Reading the interface between a minibinder and a Legionella DUF3144 protein

The target is a DUF3144 domain-containing protein from Legionella: MNATQNDALTAEEYTKAMNFVGQNLLSALQKSVEQLPNPLRSRQLVAQALSAFLTNTIYKQYPDNQDACEYMLDEITKLVKAQLKSIPQPQNA

The starting design is a minibinder of 84 residues: SERERLVSKLRELKEEKKLQILAYDSLISGSEEAIREAPASEPEKKRAYEDYKEELKELKEDFIKFIDGLIKKTEEKLEAVDNS

Predicted structure:
């Protein structure tokens, strides 16, 4: 976080903040799973934890509006699909 | 009061609109930089970023319609309160 630009946000500052939050989330997830006993370290547990995190994040944004929550889930899903397609790989050419 | 609640909600929605547009514009700007930096020897990489940019623009436009709908509903409720 850079305090010298608190009065105006730029696309560059937003991108840096988003990347910082994203990197911290991935690191926290990895560290949390590594602290679990081995029988609990599963893809199913991680998927369920991520599902609950996303549900809570969306619900906090529109707590009284289920249609808005469903729209935001659809929007996030479309964004993730677009980002996955943008990864340069031989089969995406 | 109902009026104060609606005014606060309206202000929050307008701020959310502004910040989310900045979020989409940030991603679009990144895709434009990736297009400019794509080497001529890898034209499929450039096209993938161009497709990504167009998808981001569509998502941004869809979001604007969505959030403007919420804002309009809130403004209508506020007008109804003021007319009662």
């Amino acid at each position: 976080m850079n305090a010298t630009q608190n009065d105006a946000l730029t696309a560059e500052e937003y991108t840096k903040a988003m990347n910082f939050v994203g990197q911290n989330l991935l690191s926290a997830l990895q560290k949390s799973v590594e602290q679990l006993p081995n029988p609990l370290r599963s893809r199913q547990l991680v998927a369920q934890a991520l599902s609950a995190f996303l549900t809570n994040t969306i619900y906090k944004q529109y707590p009284d509006n289920q249609d808005a929550c469903e729209y935001m889930l659809d929007e996030i899903t479309k964004l993730v699909k677009a980002q996955l397609k943008s990864i340069p790989q031989p089969q995406n050419a | 009061s109902e009026r104060e609640r609606l005014v606060s909600k309206l202000r929050e929605l307008k701020e959310e609109k502004k910040l989310q547009i900045l979020a989409y514009d940030s991603l679009i700007s990144g895709s434009e930089e990736a297009i400019r930096e794509a080497p001529a020897s890898e034209p499929e990489k450039k096209r993938a970023y161009e497709d990504y940019k167009e998808e981001l623009k569509e998502l941004k436009e869809d979001f604007i319609k969505f959030i403007d709908g919420l804002i309009k509903k809130t403004e209508e409720k506020l007008e109804a309160v003021d007319n009662s």

Two binder helices lie against a mostly helical site. The target contributes an early segment around Tyr14, a stretch from Gln61 to Ser86, and a tail from Ile87 to Gln91. All structures and binding effects here are inferred by computation, and none has been measured. Each candidate makes changes to the baseline, the best binder so far, which stays in place unless a candidate improves on it.

The first candidate is Ala48Lys + Tyr49Phe, on the second helix. Binder Ala48 has no stable partner, and Tyr49 grazes target Ser86 and Pro88. Which way, if any, does predicted binding move?

Prediction: Neither way. Lys48 only skims the target around Lys85 and the tail, Phe49 still grazes Ser86, and binder Leu59 loses contact with target Glu75. The starting design remains the baseline.

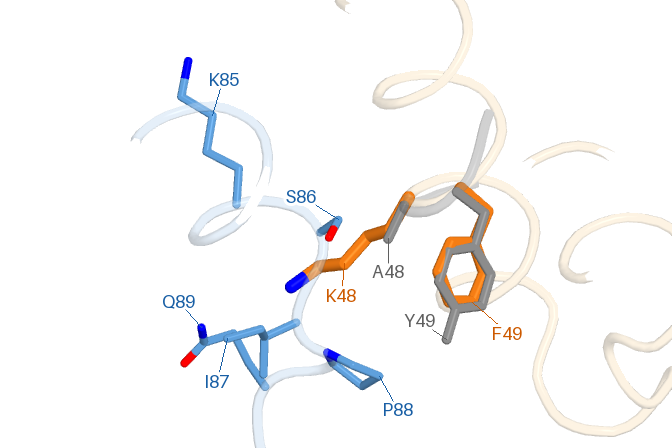
Ala48Lys + Tyr49Phe beside target Lys85 to Gln89, with old side chains in gray, new ones in orange and target residues in blue. The close-ups each come from a single predicted structure, whose polar contacts are dashed; the text follows the consensus of the predictions, so the two can differ.

In Leu19Met + Phe66Lys, the first-helix leucine being replaced brushes target Leu9, while the second-helix phenylalanine sits among target Tyr62, Ala68, Tyr71 and Met72. Is this candidate predicted to strengthen or weaken binding?

Prediction: Weaken it. No reliable bound arrangement emerges. Placing a charge in a hydrophobic patch is a likely cause, though the methionine could also contribute.

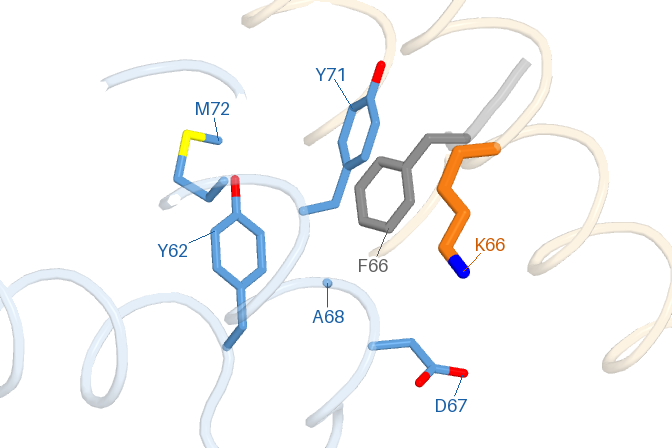
Phe66Lys with target Tyr62, Ala68, Tyr71 and Met72.

Asp62Tyr + Phe66Thr replaces that same ring along with binder Asp62, whose backbone hydrogen-bonds to target Tyr71. Would this candidate be expected to outcompete the baseline?

Prediction: No, plausibly it would lose. Its placement on the target is uncertain. Threonine is small and poorly suited to helices, so it may fail to stand in for the ring, but its effect cannot be separated from the new tyrosine's.

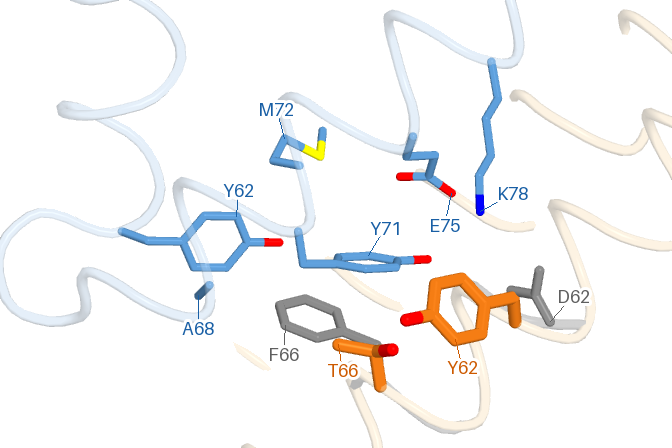
Asp62Tyr + Phe66Thr near target Tyr62, Ala68, Tyr71 and Glu75.

Glu15Arg + Gln20His alters two first-helix residues, neither in lasting contact with the target. In which direction, if any, does modelled binding shift?

Prediction: Upward, and both changes enter the baseline. His20 hydrogen-bonds to target Glu75, while Arg15 finds no partner. Binder Ala38 takes over from Lys45 against target Pro88, and binder Leu59 leaves Glu75. A hydrogen-bond donor facing a carboxylate is an appealing explanation, although the charge reversal at position 15 may matter too.

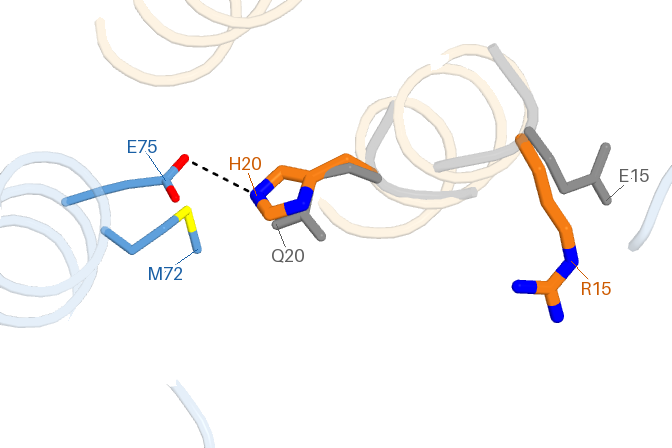
Glu15Arg + Gln20His with target Met72 and Glu75.

Tyr52His changes a second-helix tyrosine that rests on target Ala82, Gln83 and Ser86 and hydrogen-bonds to Gln83. Should we expect stronger or weaker binding?

Prediction: Weaker, with no dependable picture of the complex. Histidine is shorter and more polar, so it probably cannot cover this face of the target helix and reach Gln83 as tyrosine does.

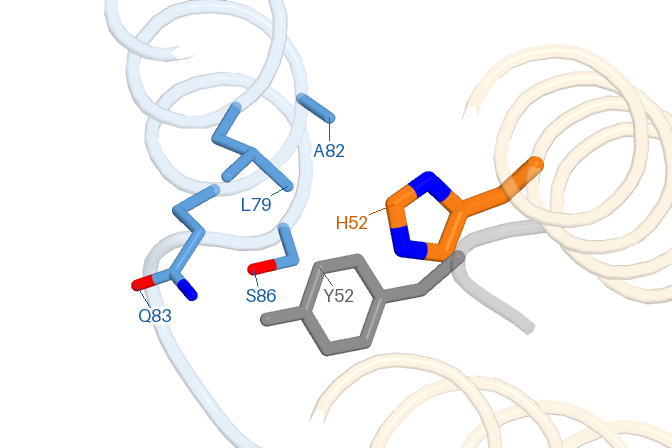
Tyr52His with target Leu79, Ala82, Gln83 and Ser86.

Glu33Lys reverses a charge on the first helix, at a position with no regular target contact. Is this candidate expected to beat the baseline for the target?

Prediction: Plausibly not; they look evenly matched. Lysine finds no partner either, which may explain why the charge makes so little difference.

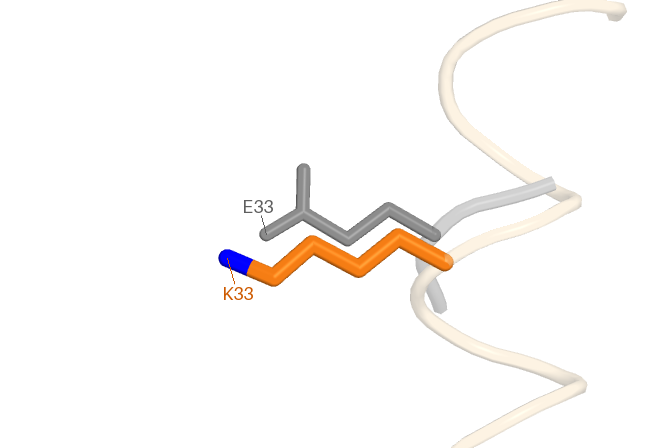
Glu33Lys, with no target residue close enough to draw.

Lys45Asn + Ala48Lys falls early in the second helix. Binder Lys45 currently has no settled contact, and Ala48 just reaches target Ser86. What is the direction of any change in predicted binding?

Prediction: Upward, and the pair is carried forward. Asn45 lies against target Pro88, which binder Ala38 releases, and hydrogen-bonds to the backbone of target Gln89. Lys48 bonds to the backbone of target Ile87. Loops often leave backbone groups free for such polar partners. Ala48Lys brought no gain alongside Tyr49Phe, so the benefit may depend on Asn45 or on the combination.

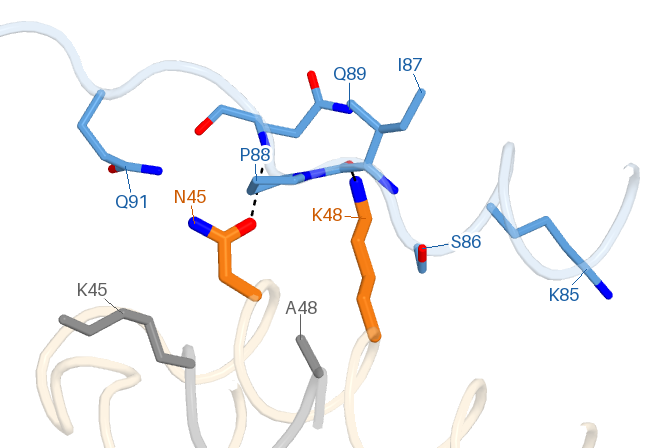
Lys45Asn + Ala48Lys beside target Ile87, Pro88, Gln89 and Gln91.

Ala23Gly removes a first-helix methyl group that presses against target Tyr14. Does modelled binding strengthen or weaken?

Prediction: Neither; it stays about the same, and the baseline keeps alanine. Glycine makes only glancing contact with Tyr14, suggesting that the methyl contributes little.

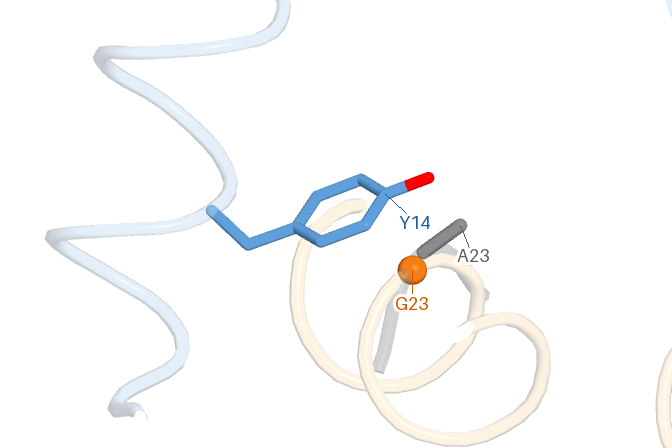
Ala23Gly beside target Tyr14.

Glu42His + Leu70Met changes a loop glutamate that leans on target Gln91 and a second-helix leucine that meets target Tyr62. Would this candidate win a modelled competition with the baseline?

Prediction: Probably not; the two look level. His42 keeps the Gln91 contact, and Met70 reaches target Ala68 as well as Tyr62. Both appear to do much the same job as the residues they replace.

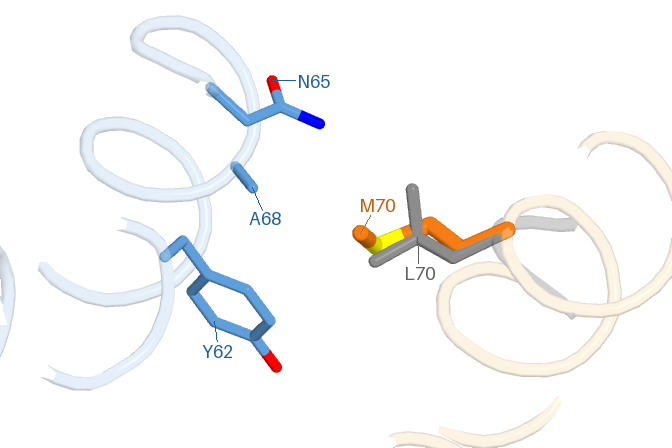
Leu70Met with target Tyr62, Asn65 and Ala68.

Ser26Ala removes the hydroxyl from a first-helix serine that sits against target Ala11 and hydrogen-bonds to target Thr15. Does predicted binding go up, down or nowhere?

Prediction: No directional change, so serine stays. Alanine keeps the Ala11 contact without the hydrogen bond. Such a bond may be worth little when water can satisfy the same groups.

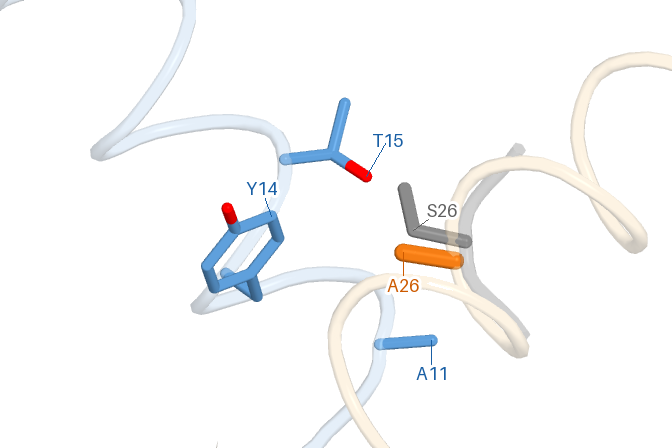
Ser26Ala with target Ala11, Tyr14 and Thr15.

Ala23Ser + Ser26Ile enlarges both the alanine facing target Tyr14 and the serine facing target Ala11 and Thr15. Is binding predicted to tighten or loosen?

Prediction: Neither, and the baseline stands. Ser23 touches and hydrogen-bonds to Tyr14, and Ile26 covers Ala11 and Tyr14 but gives up the Thr15 bond. Elsewhere, binder His20 and Tyr24 lose their packing against target Glu75, and binder Leu27 leaves target Leu79. The gains and losses may cancel.

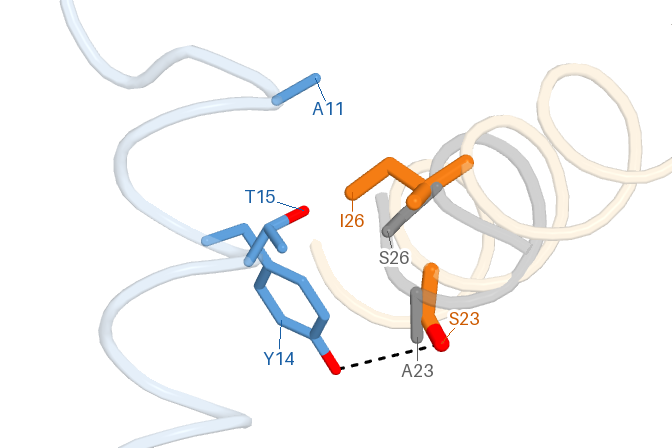
Ala23Ser + Ser26Ile with target Ala11, Tyr14 and Thr15.

His20Tyr + Lys48Val replaces the histidine that touches and hydrogen-bonds to target Glu75 and the lysine bonded to the backbone of target Ile87. Would we expect it to outcompete the baseline?

Prediction: No, it would likely lose. Tyr20 settles against target Met72 and Val48 against target Ser86, while binder Leu59 replaces Tyr24 in packing against Glu75. Neither new residue keeps its predecessor's hydrogen bond. The new packing seems a poor substitute, though either change could account for the loss.

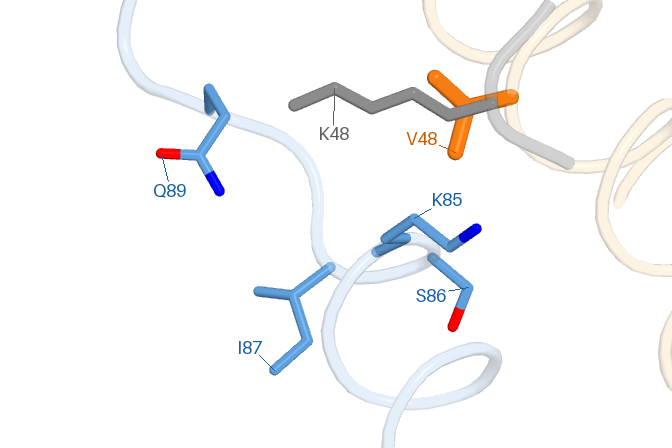
Lys48Val with target Lys85, Ser86, Ile87 and Gln89.

Ser26Asp + Phe66Met changes the serine beside target Ala11 and Thr15, and the ring now nestled among target Tyr62, Ala68 and Tyr71. Which way, if any, does computed binding go?

Prediction: Downward, by a large margin. The complex is too uncertain for new contacts to be read. Flexible methionine may be a poor replacement for a flat ring between tyrosines, and aspartate may be costly to bury near Ala11. The blame cannot be divided between them.

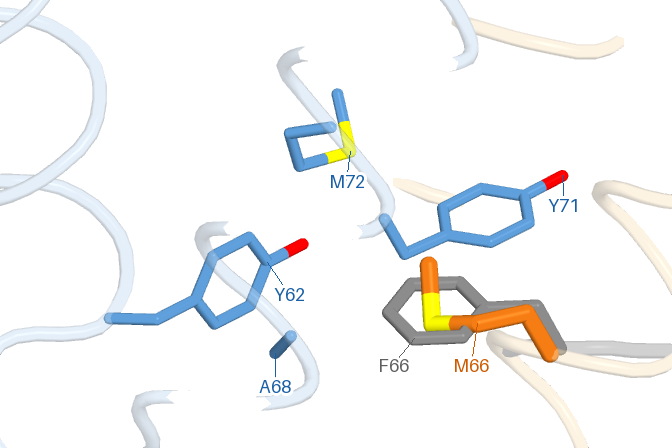
Phe66Met with target Tyr62, Ala68, Tyr71 and Met72.

Glu16Gln + Phe63Tyr involves both helices. Binder Glu16 hydrogen-bonds to target Tyr62, and the backbone of binder Phe63 bonds to target Tyr71. Is the pair predicted to strengthen or weaken binding?

Prediction: Strengthen it, and both changes join the baseline. Gln16 and Tyr63 make the same bonds as before. One change removes a charge and the other adds a hydroxyl, but the contacts do not explain the gain.

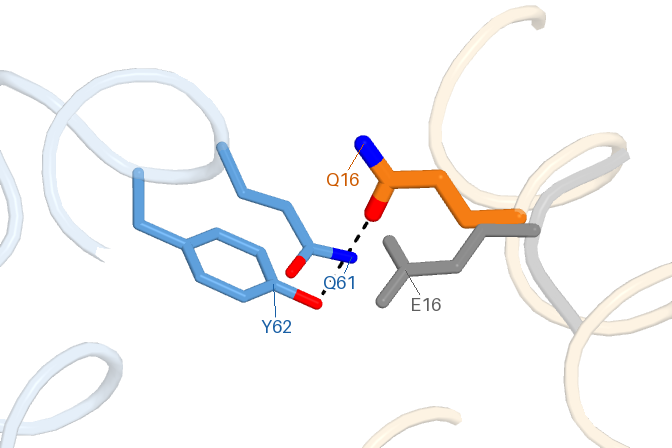
Glu16Gln with target Gln61 and Tyr62.

Now consider Arg11Lys + Ala23Gly + Ser26Ala + Tyr49Phe. On the binder, Arg11 has no stable partner, Ala23 meets target Tyr14, Ser26 contacts target Ala11 and Thr15, and Tyr49 brushes target Ser86 and Pro88. Is this candidate expected to outcompete the baseline?

Prediction: Yes, plausibly it would, and all four changes are kept. Lys11 remains unpartnered and Gly23 only grazes Tyr14, but Ala26 now lies against both Ala11 and Tyr14, without the Thr15 bond, and Phe49 rests on Pro88. Binder Leu19 gains target Tyr14 and binder Leu27 gains target Met18, while His20 loses its packing against target Glu75.

Smaller side chains may let the first helix settle closer. Ala23Gly and Ser26Ala each made little difference alone, as did the pair containing Tyr49Phe, so the changes may cooperate. A contribution from Arg11Lys cannot be excluded.

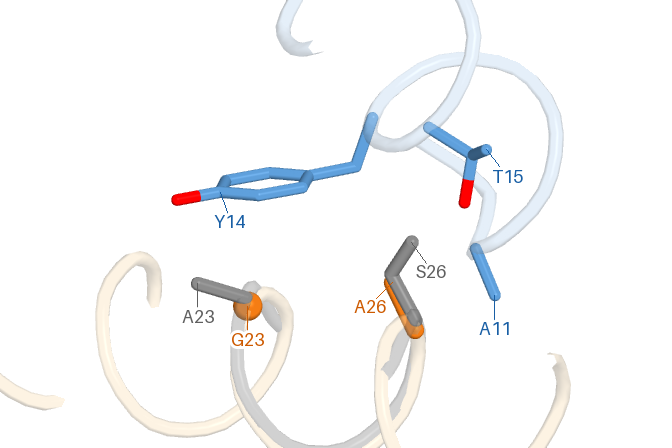
Ala23Gly + Ser26Ala with target Ala11, Tyr14 and Thr15.

Leu70Thr puts a shorter, more polar residue where the second helix meets target Tyr62. In which direction, if any, does predicted binding move?

Prediction: Downward, so leucine stays. Thr70 makes no lasting contact with the target. Since methionine was tolerated here in a paired change, the position probably needs a hydrophobic side chain long enough to reach the ring.

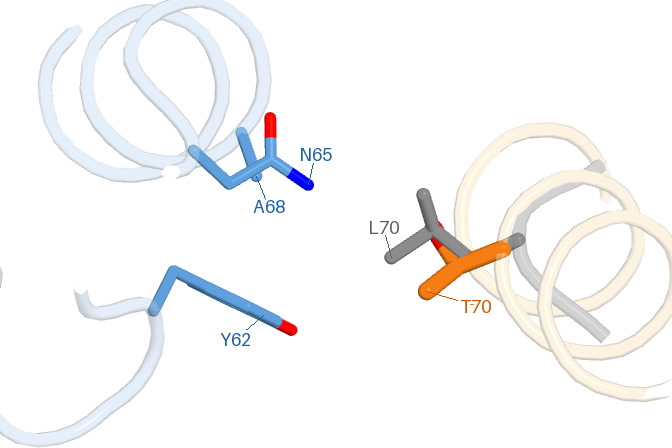
Leu70Thr with target Tyr62, Asn65 and Ala68.

Ala38Thr changes a binder loop residue that now has no persistent contact with the target. Does modelled binding strengthen or weaken?

Prediction: It strengthens, and the change is kept. Thr38 has no stable target partner either, so the contacts leave this result unexplained.

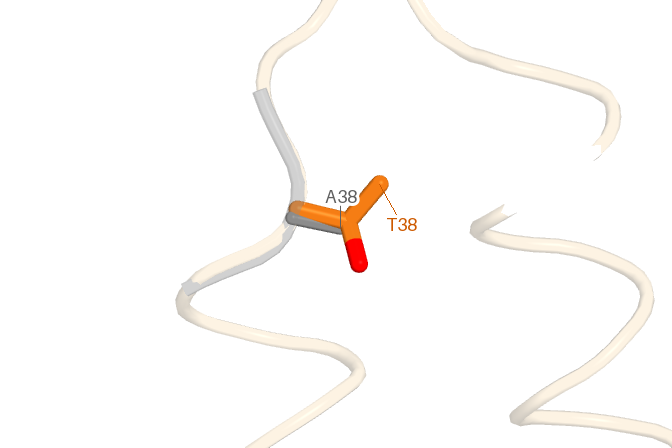
Ala38Thr, with no target residue near enough to show.

That candidate is the best overall, and its predicted binding is far better than that of the starting design, with a confidently modelled interface. It carries Arg11Lys + Glu15Arg + Glu16Gln + Gln20His + Ala23Gly + Ser26Ala + Ala38Thr + Lys45Asn + Ala48Lys + Tyr49Phe + Phe63Tyr.

Its sequence is: SERERLVSKLKELKRQKKLHILGYDALISGSEEAIRETPASEPENKRKFEDYKEELKELKEDYIKFIDGLIKKTEEKLEAVDNS

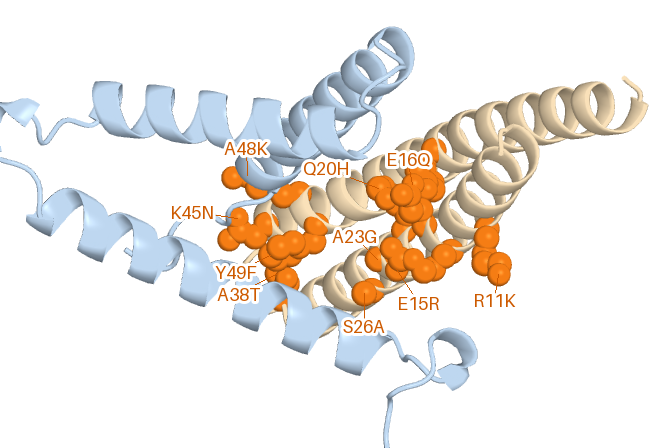
The whole final complex, with the target in pale blue, the binder in pale orange and side chains that differ from the start as orange spheres.

What does this target want from a binder? The predictions favor aromatic and hydrophobic side chains along the second helix: Tyr52 against target Ala82, Gln83 and Ser86, Phe66 among target Tyr62, Ala68 and Tyr71, and leucine or perhaps methionine at 70 against target Tyr62. Single changes support the choices at 52 and 70. Every candidate that replaced Phe66 fared worse, although each also carried another change.

Around these, the predictions favor well-placed hydrogen bonding, with binder His20 and Tyr24 facing target Glu75, Gln16 facing target Tyr62, and Asn45 and Lys48 reaching the backbone of the target's tail, where binder Phe49 meets Pro88. Near target Ala11, Tyr14 and Met18, the favored combination has small binder residues at 23 and 26 flanked by leucines at 19, 22 and 27. Threonine is preferred at 38, for no evident reason.

The predictions argue against shorter, more polar residues at binder positions 52 and 70, against giving up the ring at 66, and against trading the hydrogen bonds at 20 and 48 together for packing. Aspartate at 26 is also suspect, though it appears only alongside a change at 66.